# Redesigning a nanobody against an SMI1/KNR4 family protein: a mutant-by-mutant review

The target is an SMI1/KNR4 family protein from Actinomycetes, and the binder is a nanobody; residues in both are numbered sequentially along the chains shown.

Target sequence: MEEGARSGAEAARRLARTGRAEMLPGLSDAEFDRIEEEFGFAFSDDHRVFLAAGLPVGRPDPHGRPSPWPNWRGPDRDDLRWRLERPVDGVLFDVEHNSFWRREWGPRPAAPAEAVTAARAELATVPQMVPVYAHRYLPAGRGTHGHPVLSIQQTDVIYYGADLPDYVDREFNAAAAPRGWGEEDGEEAEATVPFWRDL

Starting nanobody sequence: QVQLVESGGGLVQPGGSLRLSCAASGFTFSEYEMNWYRQVPGQGLEWVTSIFDGGFAEYADSVKGRFTVSRDNPKSTVSLQMNSLKPEDTGVYYCMAERLGDPDVEHWGQGTQVTVSS

Predicted complex (target, then binder):
């Protein structure tokens, strides 16, 4: 708990120093309660402290592309739901269209619709991934911290930082992050991300 | 040398269809997210759609249900099927390649004109 709070606060401080995001006042406890009830998950401790220190939002994109920052305070709740569902939807897309199947799921049904249905049932119990920025995620879980940040696009999962402060440096402060993306970040992480780490 | 070359634009009546194509060379196509943008007369550049290396796609609200993006990684091409075209779809359509994990690396094509008019 105290280590997760320190990590989240450090990540927020690093992001603010970059000037790469507009920072609104952080989320209140009441706002966290509404978000967590609305969407049925609990933020990890470091992620929560990160958002409590300040809410990063994107400057309006002049071309209408959706902001890479999830706006947890904003009115567009369907956008937030889409971002929360996107990791699983991406796996299901690969089940249907790219022949993705895990050995642990047993025999693949021959019909694509049945394969998707079976995969959806298996995915119902995987850790909820919570968007940090664009397609970068941390797992949900009150009382947890120190997970690596993962980029998840369909079944392509890439480690984007060993923890949240490391991720912020590597994404937003190239001078502070000398090495590239890779599996070494997962080996350096204090905690793991079940299911997603094995894709 | 990196190149993106759009084709397939033209004049079409409202309600008609067009299929745009973008041929890529000079980079490893499968490592890139491919995007379509359009320059609308009097309104500036507007994002239309994105497609990830594995085929998962996202669309602007204004085109969802009418446009379908696809890619052929072996042929290094991305295509945009545009159905039920409206006059407000008129513009120059650009394809753009964006490297996964490094959004500061962008490559732009020169564009192809789409005109929807009676």
């Amino acid at each position: 708990m105290e280590e997760g709070a320190r990590s989240g606060a450090e990540a927020a401080r690093r992001l603010a120093r970059t000037g790469r995001a507009e920072m609104l006042p952080g989320l209140s406890d009441a706002e966290f309660d509404r978000i967590e009830e609305e969407f049925g998950f609990a933020f990890s401790d470091d992620h929560r402290v990160f958002l409590a220190a300040g809410l990063p939002v994107g400057r309006p994109d002049p071309h209408g592309r959706p902001s890479p920052w999830p706006n947890w305070r904003g009115p567009d709740r369907d956008d937030l739901r889409w971002r929360l569902e996107r990791p699983v939807d991406g796996v299901l897309f690969d089940v249907e269209h790219n022949s993705f199947w895990r050995r642990e799921w047993g025999p693949r049904p021959a019909a694509p619709a049945e394969a998707v249905t079976a995969a959806r049932a298996e995915l119902a119990t995987v850790p909820q991934m919570v968007p940090v920025y664009a397609h970068r995620y941390l797992p949900a879980g009150r009382g947890t911290h120190g997970h690596p940040v993962l980029s998840i696009q369909q079944t392509d999962v890439i480690y984007y930082g060993a923890d949240l402060p490391d991720y912020v440096d590597r994404e937003f402060n190239a001078a502070a992050a000398p090495r590239g993306w890779g599996e070494e970040d997962g080996e350096e992480a204090e905690a793991t991300v079940p299911f997603w780490r094995d894709l | 040398q990196v190149q993106l070359v759009e084709s397939g634009g033209g004049l079409v009546q409202p309600g008609g269809s067009l299929r745009l194509s973008c041929a890529a060379s000079g980079f490893t196509f499968s490592e890139y997210e491919m995007n379509w943008y359009r320059q609308v007369p009097g309104q500036g550049l507007e994002w239309v759609t994105s497609i990830f290396d594995g085929g998962f796609a996202e669309y602007a609200d204004s085109v969802k249900g009418r446009f379908t993006v696809s890619r052929d990684n072996p042929k290094s091409t991305v295509s945009l099927q545009m159905n039920s075209l409206k006059p407000e779809d008129t513009g120059v359509y650009y394809c753009m390649a964006e490297r996964l994990g490094d959004p500061d690396v962008e490559h732009w094509g020169q564009g192809t004109q789409v005109t929807v008019s009676s």

Every structure and every binding outcome below was computed; none was measured in an assay.

## 1. M96Y and G101A

Both substitutions fell in CDR3 of the starting design, the first parent. Met96 only grazed the target's Arg65, while the backbone of Gly101 hydrogen-bonded to the target's Tyr160 and Trp181.

Together, M96Y and G101A seemed to diminish predicted affinity, and the parent was kept. In the model, Tyr96 touched Arg65 as lightly as Met96 had. Ala101 kept its backbone bond to Tyr160 but lost the one to Trp181, while the backbone of Leu100 gained a bond to Tyr160. Even a methyl group may have been unwelcome at position 101, though the pair was not separated.

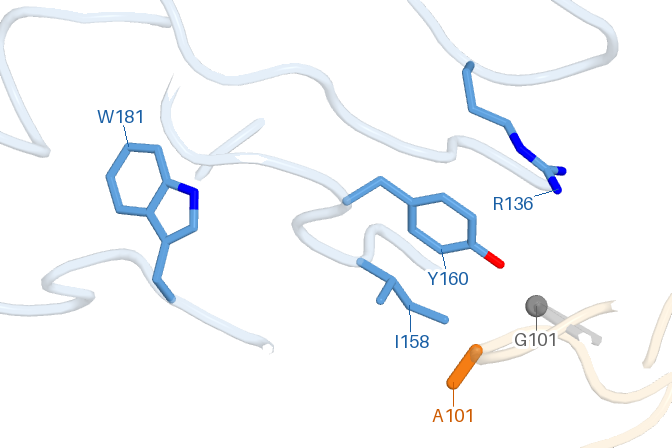
Close-up of G101A near target residues Arg136, Ile158, Tyr160 and Trp181, with the old side chain in gray, the new one in orange and the target's residues in blue. Here and below, any dashes link polar atoms that lie close in one sampled model; the discussion ignores those that don't recur across predictions.

## 2. F56T and G101S

In the parent, Phe56 of CDR2 packed against the target's Phe93 and Gln154, and its backbone hydrogen-bonded to Gln154. Gly101 of CDR3 made its two backbone bonds to Tyr160 and Trp181.

In our computational screen, F56T with G101S was predicted to weaken binding greatly, so neither was carried forward. The model settled on no reliable pose, leaving no new contacts to describe. A likely factor is that threonine, small and not aromatic, could not replace phenylalanine's packing surface.

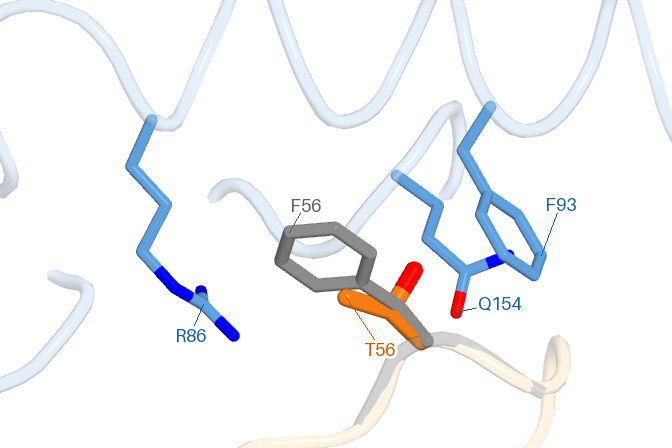
Close-up of F56T, laid onto the earlier design's pose, near target residues Arg86, Phe93 and Gln154.

## 3. E33R and F52T

Glu33 in CDR1 formed a salt bridge with the target's Arg65. Phe52 in CDR2 packed on the target's Arg86, His135 and Gln153.

Predicted binding outlook for E33R with F52T: likely negative, by a wide margin. The parent stayed in place. This mutant also lacked a trustworthy pose. The charge reversal offers a plausible reason, since Arg33 would have faced Arg65 with a matching positive charge, but the loss of Phe52's aromatic ring could have mattered as much.

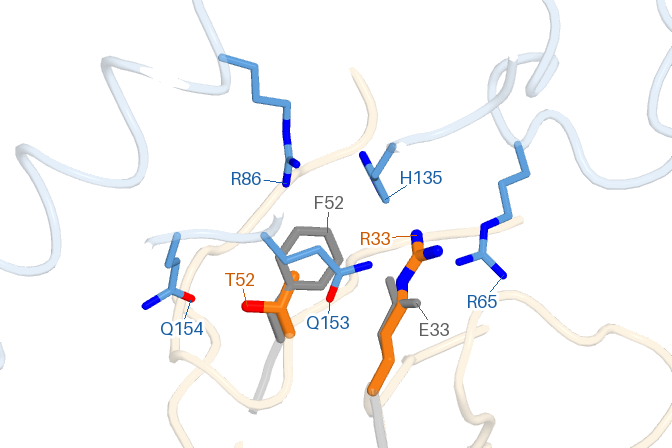
Close-up of F52T and E33R, laid onto the earlier design's pose, near target residues Arg65, Arg86, His135, Gln153 and Gln154.

## 4. S50K and E58D

Both residues lay in CDR2. Ser50 made slight contact with the target's Arg65, while Glu58 packed on Trp82 and formed a salt bridge with Arg86.

S50K and E58D together seemed to diminish affinity in the predictions, and the parent was retained. Lys50 found no stable partner on the target. Asp58 still packed on Trp82 but lost the salt bridge to Arg86. Nearby, Glu33 and Asn35 let go of Arg65, the backbone of Gly54 lost its bond to Asn98, and the binder's Glu106 picked up a salt bridge with Arg65. A second positive charge close to Arg65 may have unsettled that corner.

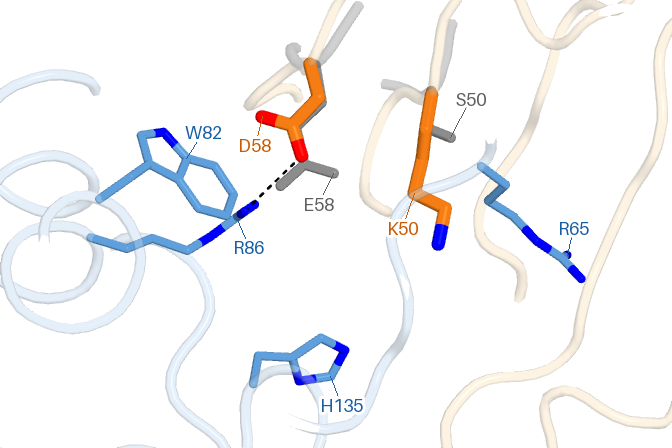
Close-up of E58D and S50K near target residues Arg65, Trp82, Arg86 and His135.

## 5. N35P, G55L, F56Y and E58W

Asn35 in CDR1 hydrogen-bonded to the target's Arg65. The other three positions were in CDR2: Gly55 made a backbone bond to Gln154, Phe56 packed on Phe93 and Gln154, and Glu58 held Trp82 and Arg86.

In our computational screen, this four-substitution mutant was predicted to weaken binding severely, and the parent was unchanged. No dependable pose emerged. Leucine's bulk in place of Gly55 is one possible cause, but with four changes made at once, none can be singled out.

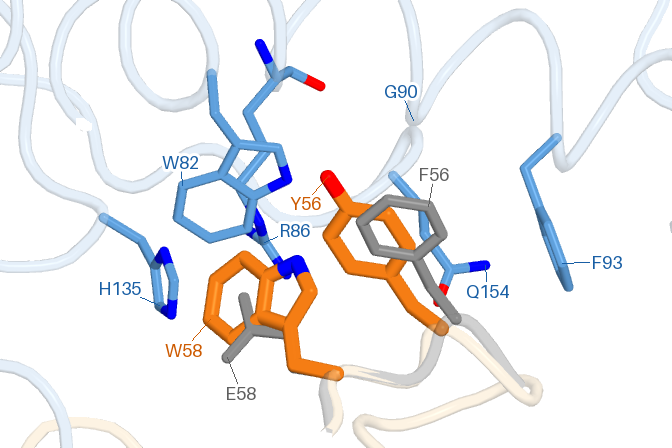
Close-up of F56Y and E58W, laid onto the earlier design's pose, near target residues Trp82, Arg86, Gly90, Phe93, His135 and Gln154.

## 6. S50P and F52Y

Here CDR2 changed at Ser50, which grazed Arg65, and at Phe52, which packed on Arg86, His135 and Gln153.

Predicted binding outlook for S50P with F52Y: likely negative. The parent held. Tyr52 kept all of phenylalanine's packing and added hydrogen bonds to Arg86 and His135. Pro50, however, had no steady contact, and both Glu33 and Asn35 lost their hold on Arg65. Rigid proline may have disturbed its surroundings, which would explain why the extra bonds from Tyr52 did not pay off.

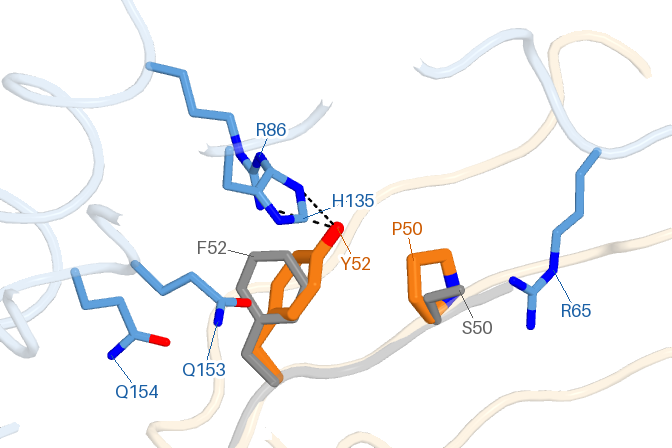
Close-up of F52Y and S50P near target residues Arg65, Arg86, His135, Gln153 and Gln154.

## 7. G54A and F56W

Gly54 in CDR2 made backbone hydrogen bonds to the target's Asn98 and Gln154. Phe56, two residues on, packed on Phe93 and Gln154.

G54A and F56W together seemed to leave predicted affinity intact, so the parent was not replaced. Ala54 kept both backbone bonds. Trp56 spread across Arg86, Asp89, Gly90, Phe93 and Gln154, but Phe52 lost its packing on Arg86 and Gly55 its backbone bond to Gln154. The larger aromatic surface was probably offset by those losses.

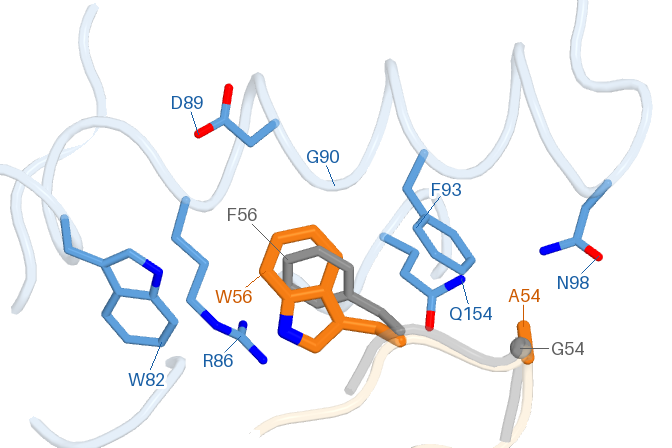
Close-up of F56W and G54A near target residues Trp82, Arg86, Asp89, Gly90, Phe93, Asn98 and Gln154.

## 8. G54R and L100R

The parent was still the starting design. Gly54 contributed its backbone bonds to Asn98 and Gln154, and Leu100 in CDR3 lightly touched Gln153 and Tyr160.

In our computational screen, G54R with L100R was predicted to strengthen binding, and both substitutions were carried into a new parent. Arg100 formed a salt bridge with the target's Asp156, hydrogen-bonded to Ser151 and to the backbones of Ser151 and Asp156, and packed on Gln153 and Ile158. Arg54 kept the backbone bonds, hydrogen-bonded to Thr155 and packed on Asp156. Positive charge beside the acidic Asp156 is the likely reason, though the two arginines were not tested apart.

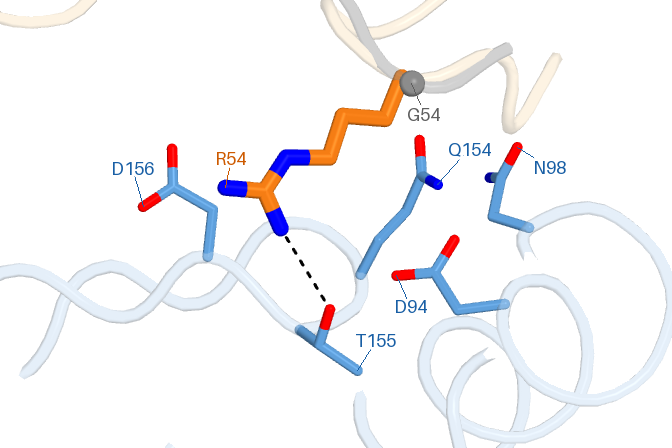
Close-up of G54R near target residues Asp94, Asn98, Gln154, Thr155 and Asp156.

## 9. F52L, R54K, F56I and G101V

In the new parent, Phe52 packed on His135, Gln153 and Gln154, and Arg54 reached Thr155 and Asp156. Phe56 covered Arg86, Asp89, Gly90, Phe93 and Gln154, while Gly101 made a backbone bond to Trp181.

Predicted binding outlook for the four together: likely negative. The parent was kept. Leu52 packed only on Gln153, and Lys54 retained the backbone bonds but not the contacts with Thr155 and Asp156. Ile56 was reduced to Phe93 and Gln154. Val101 packed on Tyr160 but lost Trp181, and Arg100 gained a backbone bond to Tyr160. The shared trend was less contact from smaller, non-aromatic side chains in CDR2, a reasonable but unisolated explanation.

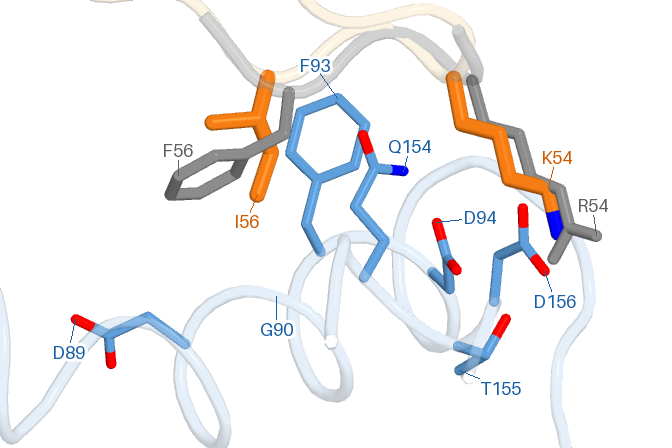
Close-up of R54K and F56I near target residues Asp89, Gly90, Phe93, Asp94, Gln154, Thr155 and Asp156.

## 10. F56W, E58F, R100Q and G101Y

Phe56 and Glu58 were the CDR2 sites, the latter packing on Trp82 and salt-bridged to Arg86. In CDR3, Arg100 anchored to Asp156 and Ser151, and Gly101 bonded through its backbone to Trp181.

This combination seemed to diminish predicted affinity sharply, and the parent stood. Trp56 matched Phe56's contacts, and Phe58 kept only Trp82. Tyr101 gained contacts with Asp156, Ile158 and Tyr160, but Gln100 kept just a hydrogen bond to Asp156. Asn35 and Ser50 also lost their bonds to Arg65. Uncharged glutamine cannot form arginine's salt bridge, which may account for much of the drop.

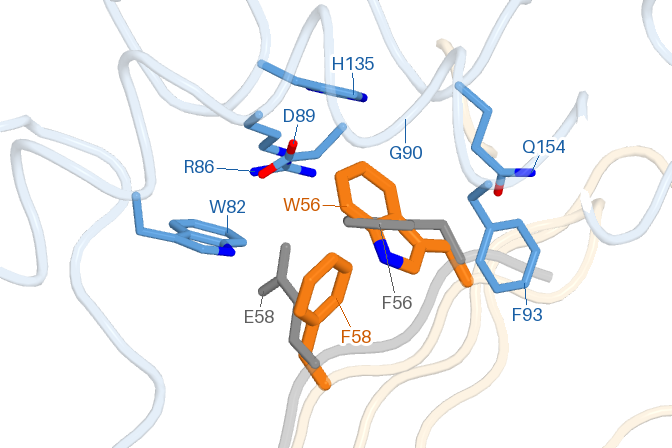
Close-up of F56W and E58F near target residues Trp82, Arg86, Asp89, Gly90, Phe93, His135 and Gln154.

## 11. G55P and R100W

Gly55 in CDR2 made a backbone hydrogen bond to Gln154. Arg100 in CDR3 held its salt bridge to Asp156 and its bonds around Ser151.

In our computational screen, G55P with R100W was predicted to weaken binding heavily, and neither was adopted. The whole binder shifted on the target. Pro55 had no steady contact, while Trp100 packed on the target's Tyr133 and made a backbone bond to its Arg20. Asp53 gained a salt bridge with Arg136, but Phe52 lost Gln153. Without a positive charge at position 100, the original placement may have been harder to hold.

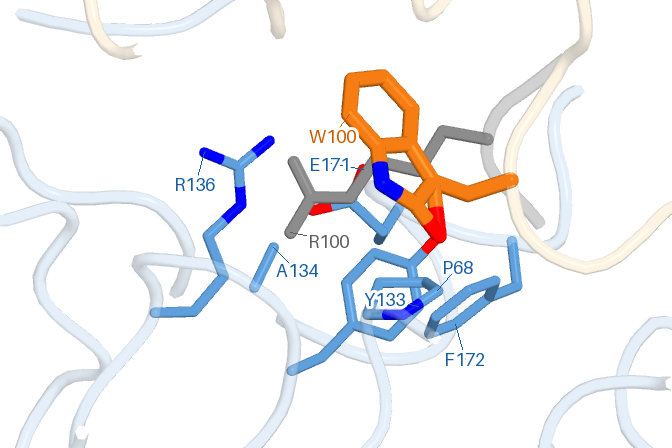
Close-up of R100W, with the old binder laid onto the new pose, near target residues Pro68, Tyr133, Ala134, Arg136, Glu171 and Phe172.

## 12. F52M and R100A

Phe52 packed on His135, Gln153 and Gln154, and Arg100 was again the parent's link to Asp156.

Predicted binding outlook for F52M with R100A: likely strongly negative. The parent remained. Met52 kept Gln153 and Gln154 but lost His135. Ala100 was left with a single backbone bond to Tyr160, and Phe56 lost its packing on Arg86 and Gly90. Alanine has neither the charge nor the length to replace arginine, the likeliest reason for the fall.

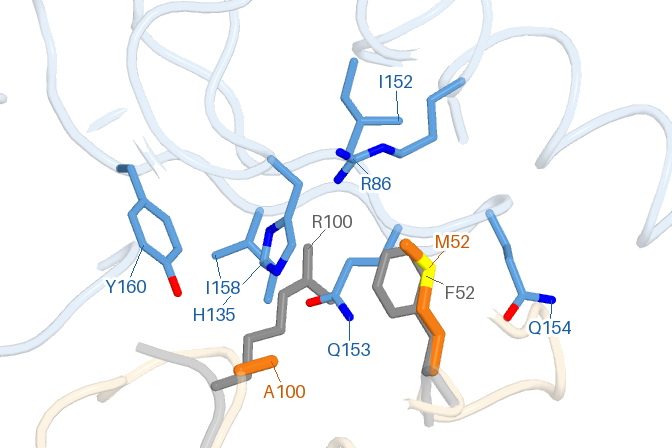
Close-up of R100A and F52M near target residues Arg86, His135, Ile152, Gln153, Gln154, Ile158 and Tyr160.

## 13. N35Q, F52S, R54H and E58G

Asn35 in CDR1 hydrogen-bonded to Arg65. In CDR2, Phe52 packed on His135, Gln153 and Gln154, Arg54 contacted Thr155 and Asp156, and Glu58 held Trp82 and Arg86.

The four substitutions together seemed to diminish predicted affinity by a large amount, so the parent was kept. No pose was reliable enough to read. Serine and glycine would have removed most of the packing surface at positions 52 and 58, a probable contributor that this mutant cannot prove.

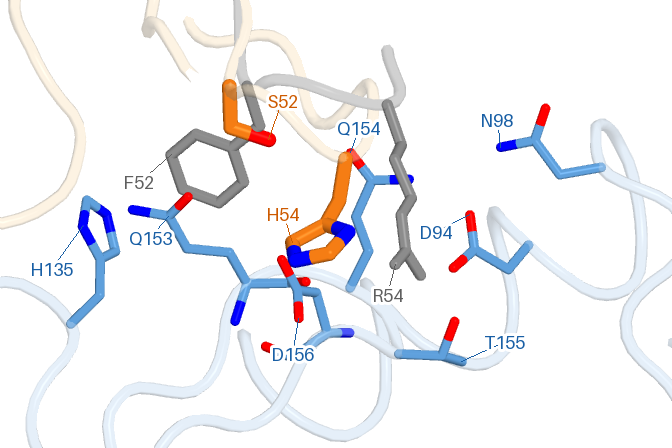
Close-up of R54H and F52S, laid onto the earlier design's pose, near target residues Asp94, Asn98, His135, Gln153, Gln154, Thr155 and Asp156.

## 14. D53H, F56Y, E58F and D102N

Asp53 in CDR2 sat near the target's Asp156, a pairing of like charges. Phe56 and Glu58 made their usual contacts, and Asp102 in CDR3 had no steady target contact.

In our computational screen, this mutant was predicted to strengthen binding, and all four substitutions passed into the new parent. His53 hydrogen-bonded to Gln153 and Asp156 and packed on the latter. Tyr56 reproduced Phe56's contacts. Phe58 kept Trp82 without the salt bridge to Arg86, and Asn102 still touched nothing steadily. Removing the repulsion between Asp53 and Asp156 is the clearest likely gain, though its share is unknown.

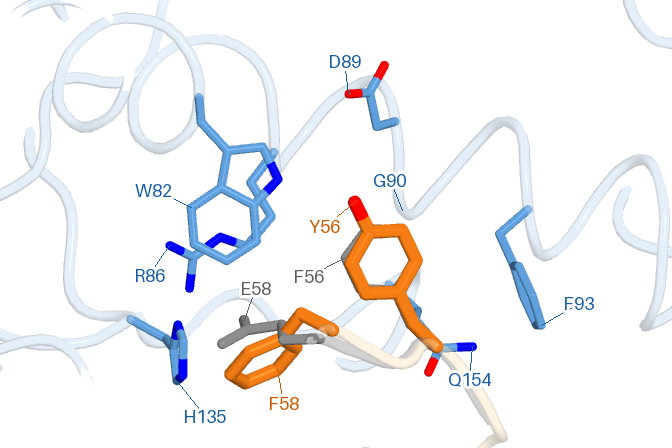
Close-up of F56Y and E58F near target residues Trp82, Arg86, Asp89, Gly90, Phe93, His135 and Gln154.

## 15. N35R and R99K

Asn35 in CDR1 hydrogen-bonded to the target's Arg65. Arg99 in CDR3 had no steady target contact.

Predicted binding outlook for N35R with R99K: likely positive. Both became part of the parent. The contacts do not readily explain this: Arg35 lay close to Arg65 with the same charge, Lys99 still had no steady partner, and Glu33 lost its salt bridge to Arg65. On the other side, Phe52 and Phe58 both gained packing on Arg86, and Tyr37 moved its packing from His63 to Arg65.

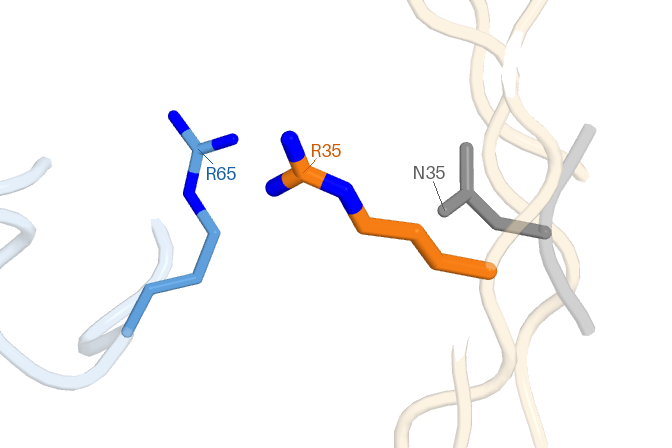
Close-up of N35R near target residue Arg65.

## 16. H53F and R100Y

His53 hydrogen-bonded to and packed on Asp156. Arg100 contacted the same aspartate through its salt bridge, along with Ser151, Gln153 and Ile158.

H53F and R100Y together seemed to diminish predicted affinity greatly, and the parent was unchanged. The model gave no pose worth interpreting. Tyrosine lacks arginine's positive charge, so the loss of the salt bridge to Asp156 is a likely part of the cause.

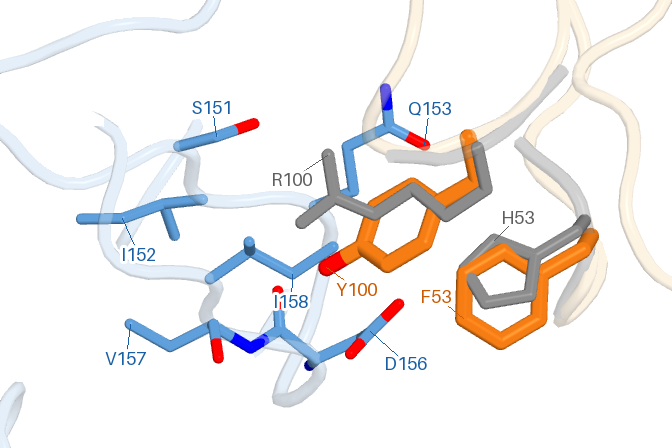
Close-up of R100Y and H53F, laid onto the earlier design's pose, near target residues Ser151, Ile152, Gln153, Asp156, Val157 and Ile158.

## 17. H53L and R100M

The same two positions changed, starting from the same contacts with Asp156 and its neighbors.

In our computational screen, H53L with R100M was predicted to weaken binding by a wide margin, and the parent was kept. Met100 still packed on Ser151, Gln153, Asp156 and Ile158, but made no hydrogen bonds or salt bridge. Leu53 made only faint contact. Arg54 gained a salt bridge with Asp156, evidently not enough to compensate. Packing without polar or charged contacts probably suited this acidic spot poorly.

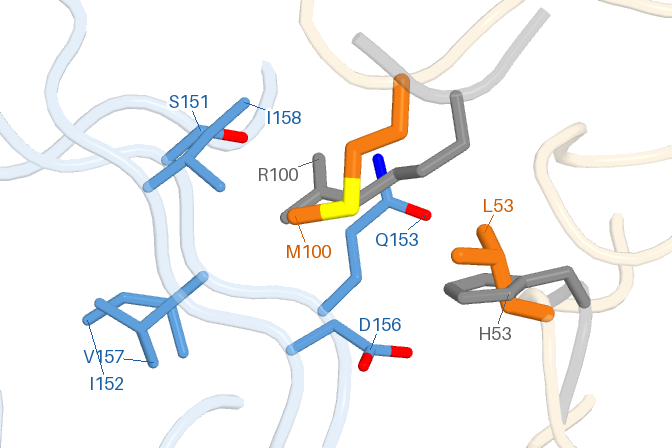
Close-up of R100M and H53L near target residues Ser151, Ile152, Gln153, Asp156, Val157 and Ile158.

## The final design

The best design overall was the mutant from section 15, predicted to bind far better than the starting nanobody. It carries N35R, D53H, G54R, F56Y, E58F, R99K, L100R and D102N.

Final nanobody sequence: QVQLVESGGGLVQPGGSLRLSCAASGFTFSEYEMRWYRQVPGQGLEWVTSIFHRGYAFYADSVKGRFTVSRDNPKSTVSLQMNSLKPEDTGVYYCMAEKRGNPDVEHWGQGTQVTVSS

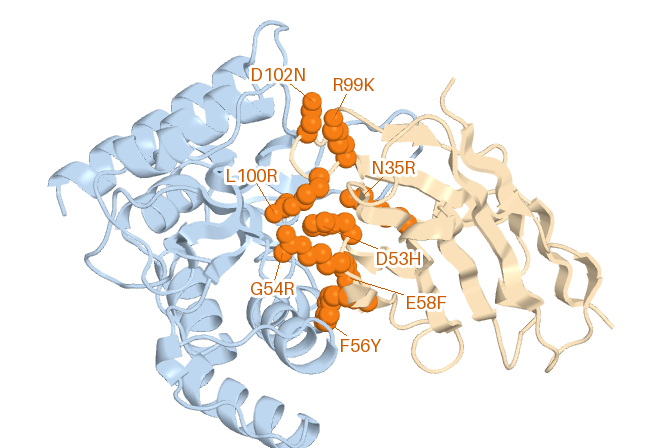
The whole final complex, with the target in pale blue, the binder in pale orange and the side chains that differ from the start as orange spheres.

## What this target wants from a binder

The predictions favor a positively charged anchor at position 100, facing the target's Asp156. Arginine arrived there in an improved mutant, and every mutant that replaced it with glutamine, tryptophan, alanine, tyrosine or methionine fell far behind. Each carried other changes too, but the pattern is consistent. Position 54 also appears to suit arginine, whose side chain adds to backbone bonds that glycine, alanine and lysine could all make. At position 53, histidine is favored over aspartate, which sits too near Asp156, and over phenylalanine or leucine, which were tried only alongside the loss of Arg100.

Position 56 calls for an aromatic side chain over the target's Arg86, Gly90 and Phe93. Phenylalanine, tyrosine and tryptophan all made that packing in at least one mutant, whereas threonine and isoleucine appeared only in weaker ones. Phe52 is best left alone: threonine, tyrosine, leucine, methionine and serine all came with predicted losses, never in isolation. Position 58 is less settled. Phenylalanine featured in both a much weaker mutant and a stronger one, so its value seems to depend on its surroundings.

Gly55 and Gly101 are best kept as glycine, since every mutant that changed either was predicted to be weaker. Lysine or proline at position 50 and arginine at position 33 are also best avoided near Arg65. That is not a blanket rule against positive charge there, because Arg35 was part of the best design for reasons the contacts leave open.